# A nanobody interface with the acyl carrier protein AcpP

The starting design was a nanobody that sat against the acyl carrier protein AcpP mainly through its CDR3 loop, with support from CDR1 and CDR2. All structures and changes in binding described here were predicted by computation, and none was confirmed by measurement. Residues are numbered sequentially along each chain, not by an antibody scheme.

Target sequence: MSDIAERVKKIVIDHLGVDAEKVSEGASFIDDLGADSLDTVELVMAFEEEFGVEIPDDAADSILTVGDAVKFIEKAQA

Starting nanobody: EVQLVESGGGLVEAGGSLRLSCVASGLTFSNYEMAWFRQVPGQEREFVSHINSRKDRTYYADSVKGRFTISRDNAKNAMYLQMNELKPDDTAVYYCAAAARPFFQIRLPRGYAFWGQGTQVTVSS

Here is the predicted structure of the unmutated complex.
């Protein structure tokens, strides 16, 4: 498990208040983890701050699962 | 049939206040996330504020934070925008919008399924 994946999962657990066991790579923020629209805004901002990246509005549309976030951040930092 | 109807717009001097209302019909209002957008002719609609369905959380564009307050009254099927310390740059047509389910990118119009006709706000210097 990559350092990025662990840090993403930590952010998700902290912001959504969900059990760590539910935060799988394939878990949808909205459908599986219960995020509302404002939760998604806060998650994106938290990812940008933690990893020092910018997530454009167009890219945020493709970040639907925990794994999507990890892949985006890995690419943005590479 | 879903309808959103804005009201409360008008002409106000800079520094003044207005309160906009959006009354919804044809939907179960308490299930909808709501937002205000505004549009100046020749420009794209600009995000102003968003309120979740339970009304316990709100989000504001940086340009209005601290001056505008979004609220809702689910019993009255209504959403409001209290606009204080108005500036000429706030001049626009203000639209209410409703989203049937959570979505990413609340600042973009495409996630909102229903829209009102708009109410004009004009701030004179």
């Amino acid at each position: 498990m990559s350092d990025i994946a662990e840090r993403v999962k930590k952010i998700v657990i902290d912001h959504l208040g969900v059990d760590a066991e539910k935060v799988s790579e394939g878990a949808s923020f909205i459908d599986d983890l219960g995020a509302d629209s404002l939760d998604t805004v806060e998650l994106v901002m938290a990812f940008e701050e933690e990893f020092g990246v910018e997530i454009p509005d167009d890219a945020a549309d493709s970040i639907l699962t925990v794994g999507d976030a990890v892949k985006f951040i890995e690419k943005a930092q590479a | 049939e879903v309808q959103l109807v804005e009201s409360g717009g008008g002409l106000v001097e800079a520094g003044g206040s207005l309160r906009l209302s959006c009354v919804a019909s044809g939907l179960t209002f308490s299930n909808y996330e709501m937002a205000w957008f505004r549009q100046v002719p020749g420009q794209e609609r600009e995000f102003v504020s968003h309120i979740n369905s339970r009304k316990d959380r709100t989000y504001y564009a940086d340009s209005v934070k601290g001056r505008f307050t979004i609220s809702r009254d689910n019993a009255k099927n209504a959403m409001y925008l209290q606009m204080n310390e108005l500036k000429p740059d706030d001049t626009a047509v203000y639209y209410c919008a409703a989203a049937a389910r959570p979505f990413f990118q609340i600042r973009l119009p495409r996630g909102y399924a229903f829209w009102g006709q708009g109410t004009q706000v004009t701030v004179s210097s």

In CDR3, the binder's Pro102, Phe104 and Ile106 covered a largely nonpolar surface that included the target's Phe29, Ile30, Val41, Ile63 and Leu64. Arg101, Arg107 and Arg110 of the same loop formed salt bridges with the target's Asp31, Asp57 and Asp61, respectively. From CDR2, Arg57 paired with the target's Asp36, Asp39 and Glu42, while Glu33 of CDR1 hydrogen-bonded to the target's Ser37. Each variant was made from the best design so far, termed the incumbent, and compared with it.

## The centre of CDR3

The first variant put methionine in place of Phe104, serine in place of Gln105 and asparagine in place of Gly111, and was predicted to boost affinity. Met104 retained contact with the target's Phe29, Thr40 and Ile63, exchanged Ile30 and Leu64 for Asp61, and added a backbone hydrogen bond to Thr40. Whereas Gln105 had rested against the target's Asp57 and Ala60, Ser105 hydrogen-bonded to the backbone at Asp57 and Asp61. Asn111 also bonded to Asp61, from a position that had made no steady contact. These polar contacts may explain the gain, although no single edit could be credited. The variant became the incumbent.

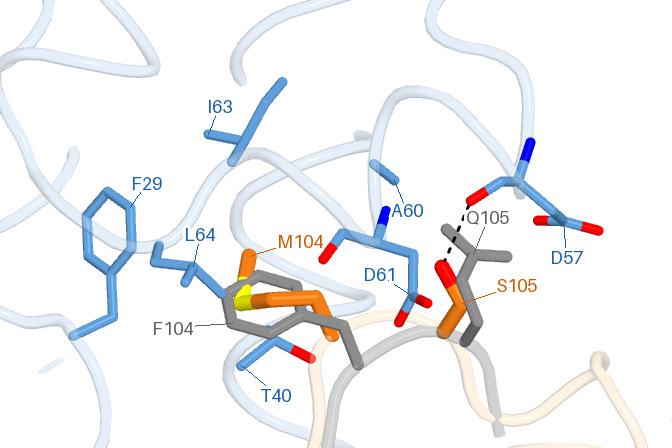
Methionine in place of Phe104 and serine in place of Gln105 near the target's Phe29, Thr40, Asp57 and Asp61, with old side chains gray, new ones orange and target residues blue. Here and below, any dashes link polar atoms that lie close in one sampled model; the text goes by what most predictions agree on, which may be fewer bonds.

For the binder carrying leucine in place of Phe103, the computed association was favored over the incumbent. Both residues hydrogen-bonded through their backbone to the target's Ser37 and Thr40. Elsewhere, the binder's Asn52 lost its bond to Asp36, and Met104 lost its bond to Thr40 and its contact with Ile63. The contacts therefore did not explain the gain, but Leu103 was carried forward.

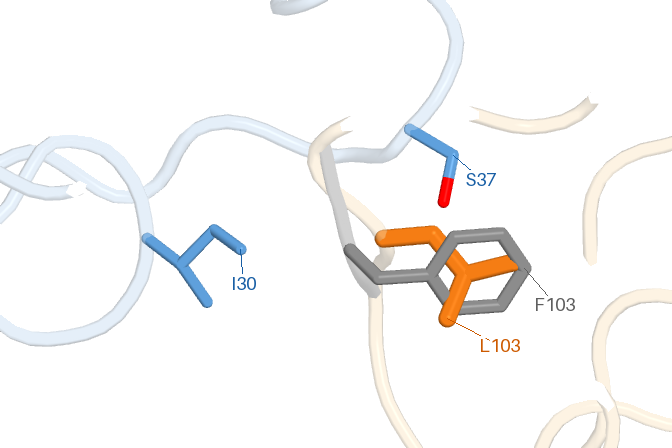
Leucine in place of Phe103, with the target's Ile30 and Ser37.

Asparagine in place of Ile106 was expected to leave the binder holding the target far less tightly. The isoleucine had lain against Ser37 and Val41 on a target helix, and the variant yielded no reliable model of the complex. A polar amide is presumably a poor substitute for a branched hydrocarbon beside a valine. Ile106 stayed.

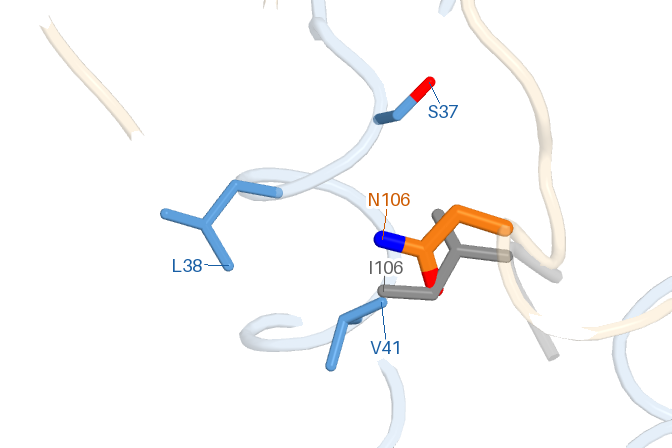
Asparagine in place of Ile106, with the target's Ser37, Leu38 and Val41.

## The flanks of the hydrophobic patch

A variant with histidine in place of Glu33 and lysine in place of Arg101 was predicted to bind far more loosely than the incumbent. Glu33 had hydrogen-bonded to the target's Ser37, and Arg101 had paired with Asp31. Although lysine preserved the positive charge and histidine removed a negative one near the target's Asp36, the complex could not be modelled with confidence. The two effects could not be separated, and neither edit was kept.

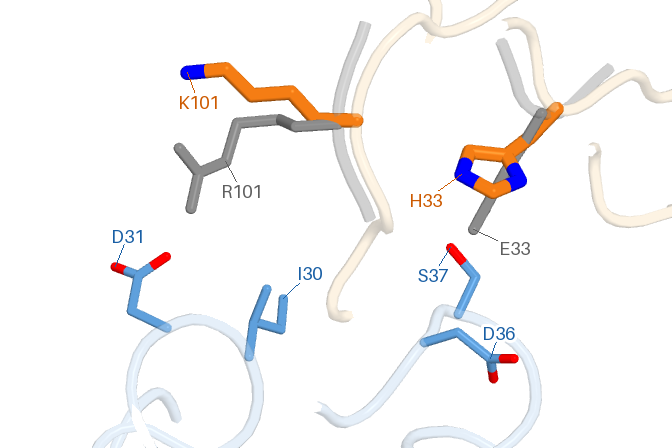
Histidine in place of Glu33 and lysine in place of Arg101, with the target's Asp31, Asp36 and Ser37.

With leucine in place of Ala100 and proline in place of Leu108, predicted affinity improved. Position 100 made no steady target contact before or after. Pro108 kept the leucine's contact with the target's Asp57 but not with Asp61. The binder's Asn52 regained its bond to Asp36, and Glu33 and Ser105 settled against Ser37 and Asp57, respectively. Proline restricts the backbone and may have steadied the loop, though Leu100 could also have contributed indirectly. Both edits entered the incumbent.

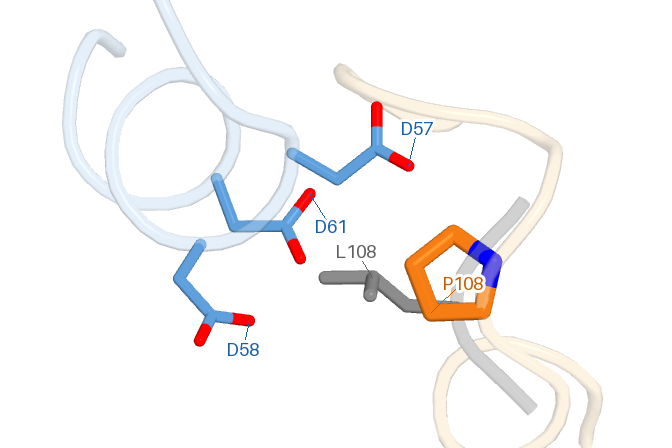
Proline in place of Leu108, with the target's Asp57, Asp58 and Asp61.

Methionine in place of Arg107, isoleucine in place of Pro108 and tyrosine in place of Arg110 together severely compromised computed affinity. The arginines had formed salt bridges along an acidic target helix, Arg107 with Asp57 and Arg110 with Asp58 and Asp61. Met107 only grazed Asp57 and Tyr110 made no lasting contact, while Ile108 touched Asp57 and Asp61. Lost charge pairing was a plausible cause, though the proline's removal may also have mattered. The variant was discarded.

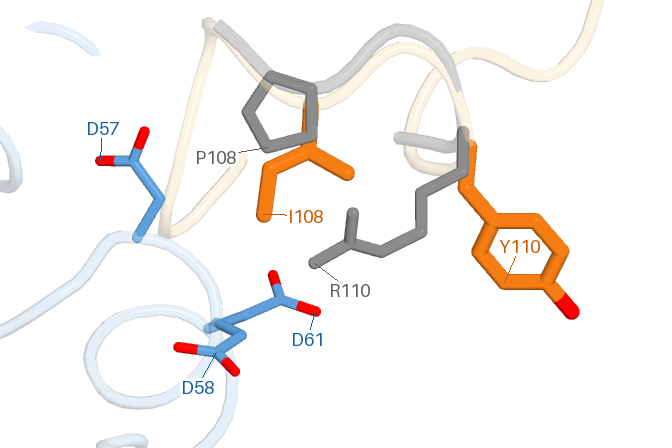
Isoleucine in place of Pro108 and tyrosine in place of Arg110, with the target's Asp57, Asp58 and Asp61.

For the binder carrying asparagine in place of both Arg101 and Pro102, and arginine in place of Met104, the modelled association was strongly disfavored. Asn101 lost the salt bridge to the target's Asp31, whereas Asn102 retained the proline's contacts with Ile30 and Asp36. Arg104 left Phe29 and Ile30, which the methionine had covered in the incumbent, for Asp61 and Leu64, and made a backbone bond to Thr40. Losses of both charge pairing and nonpolar packing could have contributed, and the incumbent stood.

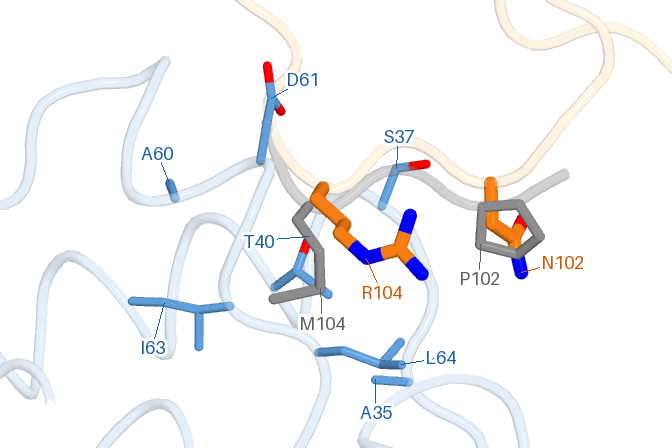
Arginine in place of Met104 and asparagine in place of Pro102, with the target's Ser37, Thr40, Asp61 and Leu64.

## The target's Asp31 and Ser37

Aspartate in place of Glu33 was expected to leave the binder binding less tightly, and was not retained. The glutamate had packed against the target's Ser37 and hydrogen-bonded to both its side chain and its backbone. Aspartate, shorter by a methylene group, lost the packing and the backbone bond. It no longer lay close to the like-charged Asp36, but reach apparently mattered more than that relief.

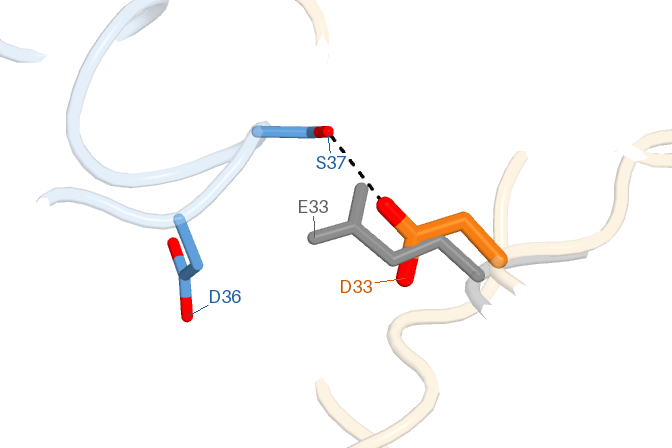
Aspartate in place of Glu33, with the target's Asp36 and Ser37.

Leucine in place of Arg101 emerged as a far looser binder in the prediction and was set aside. The salt bridge to the target's Asp31 disappeared, and the leucine found no stable partner. The binder's Glu33 also lost its packing and backbone bond with Ser37. This isolated edit suggested that Arg101 both paired with the aspartate and helped to seat neighbouring parts of the interface.

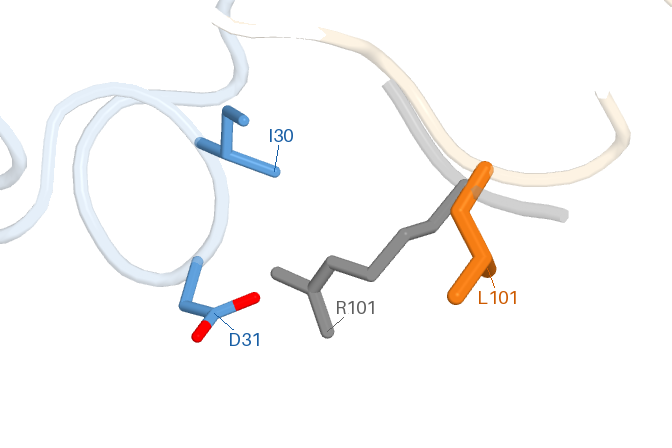
Leucine in place of Arg101, with the target's Ile30 and Asp31.

## Between the target's two helical faces

With lysine in place of Ser105, predicted affinity worsened sharply. The serine had packed against the target's Asp57 and hydrogen-bonded to Asp61 through both backbone and side chain. Lysine might seem suited to these acidic neighbours, yet no trustworthy binding arrangement emerged. A close hydrogen-bonding fit probably counted for more here than charge, and serine remained.

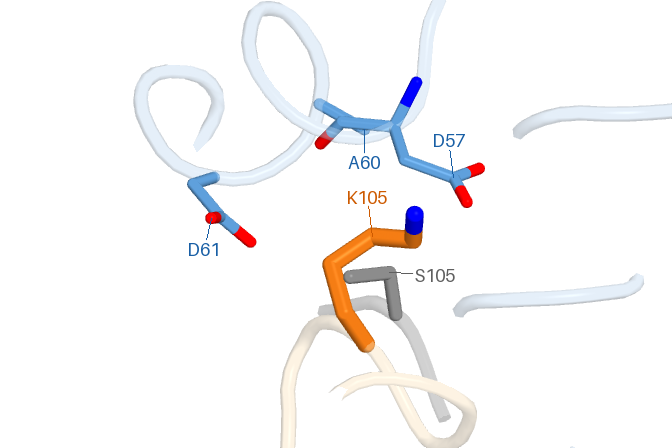
Lysine in place of Ser105, with the target's Asp57, Ala60 and Asp61.

Tryptophan in place of Ser105 greatly compromised computed affinity and was likewise dropped. Its ring spread across the target's Val41, Val44, Asp57, Ala60 and Asp61, and it hydrogen-bonded to Asp57. However, the serine's bonds to Asp61 were gone, as was the contact of the binder's Pro108 with Asp57. Broader packing apparently could not replace those particular interactions.

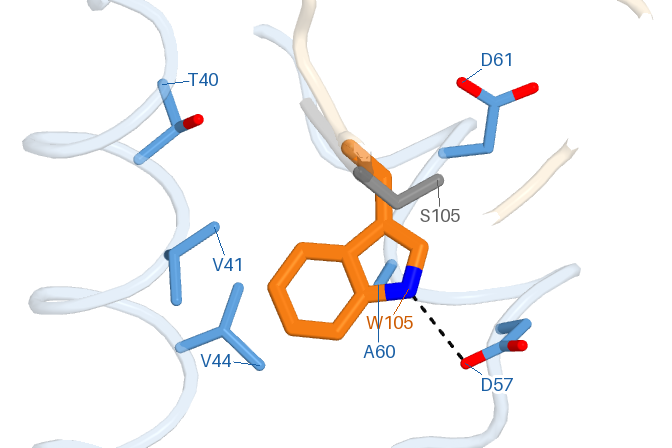
Tryptophan in place of Ser105, with the target's Val41, Val44, Asp57, Ala60 and Asp61.

For the binder carrying histidine in place of Pro102, proline in place of Ile106 and lysine in place of Arg107, the predicted association was heavily disfavored. The original residues had met the target's Ile30 and Asp36, Ser37 and Val41, and Asp57, respectively. No dependable model was obtained, so the cause could not be assigned, although the earlier result with asparagine made the loss of Ile106 a suspect. The incumbent was unchanged.

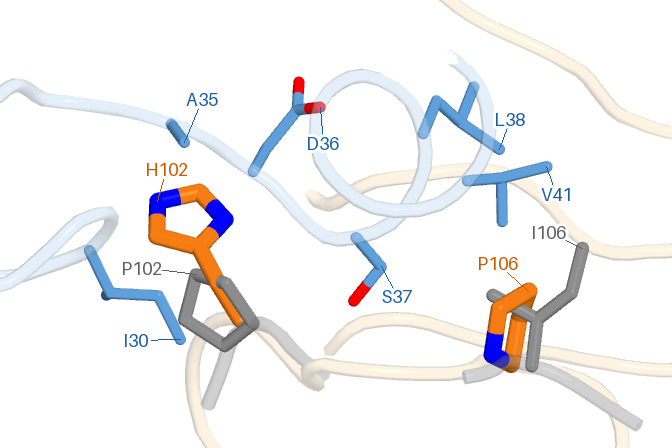
Histidine in place of Pro102 and proline in place of Ile106, with the target's Ile30, Asp36, Ser37 and Val41.

Asparagine in place of Ser105 was expected to leave the binder attached far less tightly. It bonded to the backbone of the target's Asp57 and touched Ala60 but, like tryptophan, lost the bonds to Asp61 and the neighbouring contact between Pro108 and Asp57. Even a modestly larger polar side chain thus seemed unable to reproduce the fit of serine, which was retained.

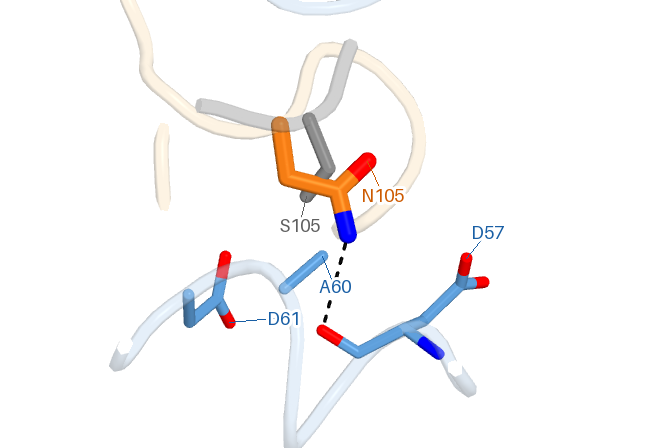
Asparagine in place of Ser105, with the target's Asp57, Ala60 and Asp61.

A variant combining histidine in place of Tyr59, serine in place of Arg101 and arginine in place of Ser105 was predicted to be much looser than the incumbent. Tyr59, in CDR2, had rested on the target's Val41, while the other two residues had engaged Asp31 and Asp61. The variant could not be placed reliably on the target and was discarded. Since positions 101 and 105 had each been sensitive alone, little could be inferred about Tyr59.

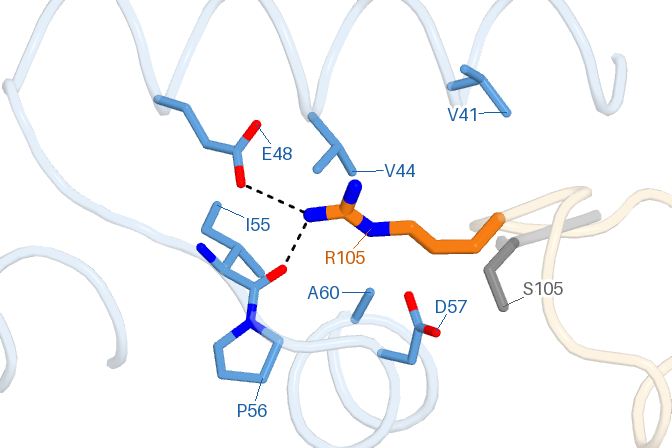
Arginine in place of Ser105, with the target's Val41, Val44, Glu48, Asp57 and Ala60.

## The surface around the target's Ile30

With leucine in place of Met104 and lysine in place of Arg107, predicted affinity was roughly maintained. Leu104 kept contact with the target's Ile30 but traded Phe29 and Thr40 for Asp61 and Leu64. Lys107 scarcely reached Asp57, with which the arginine had formed a salt bridge. Unless the edits offset each other, position 104 accepted another aliphatic residue and that bridge was dispensable. With no clear gain, the incumbent stayed.

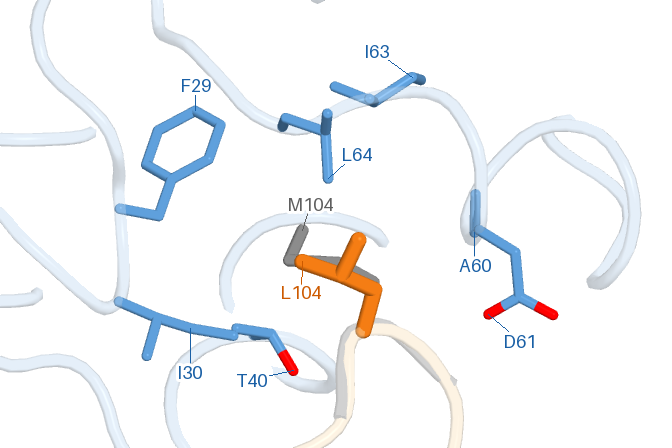
Leucine in place of Met104, with the target's Phe29, Ile30, Thr40, Asp61 and Leu64.

Leucine in place of Pro102 severely compromised computed affinity and was not adopted. Both residues packed against the target's Ile30 and Asp36, so their own contacts did not account for the difference. The binder's Glu33, however, lost its packing and backbone bond with Ser37, and Met104 gained contact with Asp61 and Leu64. These shifts suggested that the proline served to hold the loop's shape.

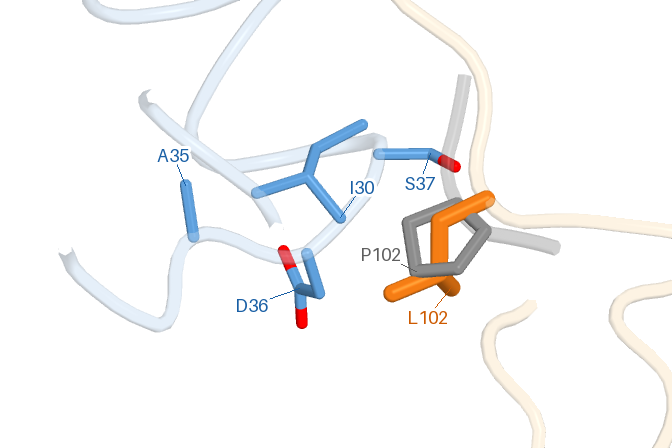
Leucine in place of Pro102, with the target's Ile30, Ala35, Asp36 and Ser37.

For the binder carrying threonine in place of Asn52 and phenylalanine in place of both Leu103 and Met104, the modelled association was strongly disfavored. Asn52 had hydrogen-bonded to the target's Asp36, Leu103 had bonded to Ser37 and Thr40, and Met104 had covered Phe29, Ile30 and Thr40. No credible complex resulted, and the edits were dropped. Both phenylalanines had been accommodated in the starting design, so the cause may have lain in Thr52 or in their fit within the altered loop.

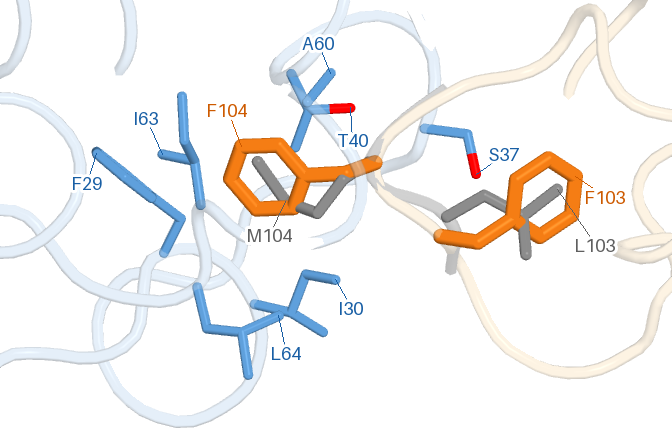
Phenylalanine in place of Met104 and Leu103, with the target's Phe29, Ile30, Ser37 and Thr40.

## The interface as a whole

The best design was the incumbent established by the edits at positions 100 and 108. It differed from the start by Leu100, Leu103, Met104, Ser105, Pro108 and Asn111, all in CDR3. It was predicted to bind far better than the starting nanobody, and its interface was modelled with confidence.

Final nanobody: EVQLVESGGGLVEAGGSLRLSCVASGLTFSNYEMAWFRQVPGQEREFVSHINSRKDRTYYADSVKGRFTISRDNAKNAMYLQMNELKPDDTAVYYCAAALRPLMSIRPPRNYAFWGQGTQVTVSS

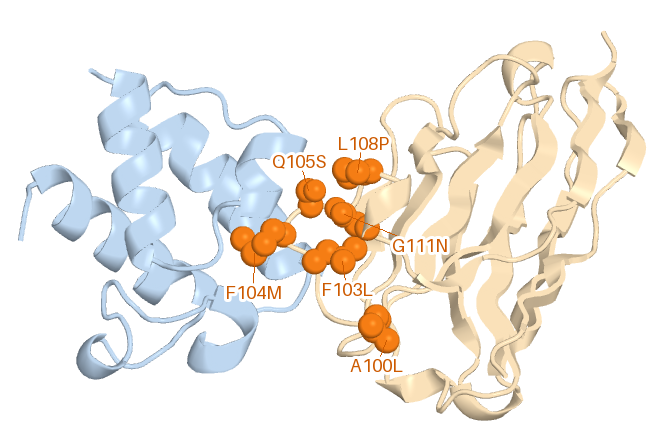
The whole final complex, with the target pale blue, the binder pale orange and side chains that differ from the start as orange spheres.

The predictions favored a binder that covered AcpP's nonpolar patch with medium-sized aliphatic residues: isoleucine at 106 against the target's Val41, and methionine, or possibly leucine, at 104 against Ile30. Leucine was preferred to phenylalanine at 103, where the backbone bonded to the target's Ser37 and Thr40. Proline was favored at 102 and, less certainly, at 108, probably for loop shape.

Around this core, the predictions favored arginine at 101 for the target's Asp31, a small serine at 105 for Asp61, and the reach of glutamate at 33 for Ser37. The binder's Arg57, Arg110, Asn52 and Asn111 supplied further partners for the target's acidic residues, although none was tested alone, and Arg107 appeared more tolerant of lysine. The changes to avoid were a larger residue at 105, a polar one at 106, a shorter acid at 33, and the loss of Arg101 or Pro102. Neither added positive charge nor a wider contact surface was enough in itself to improve predicted binding.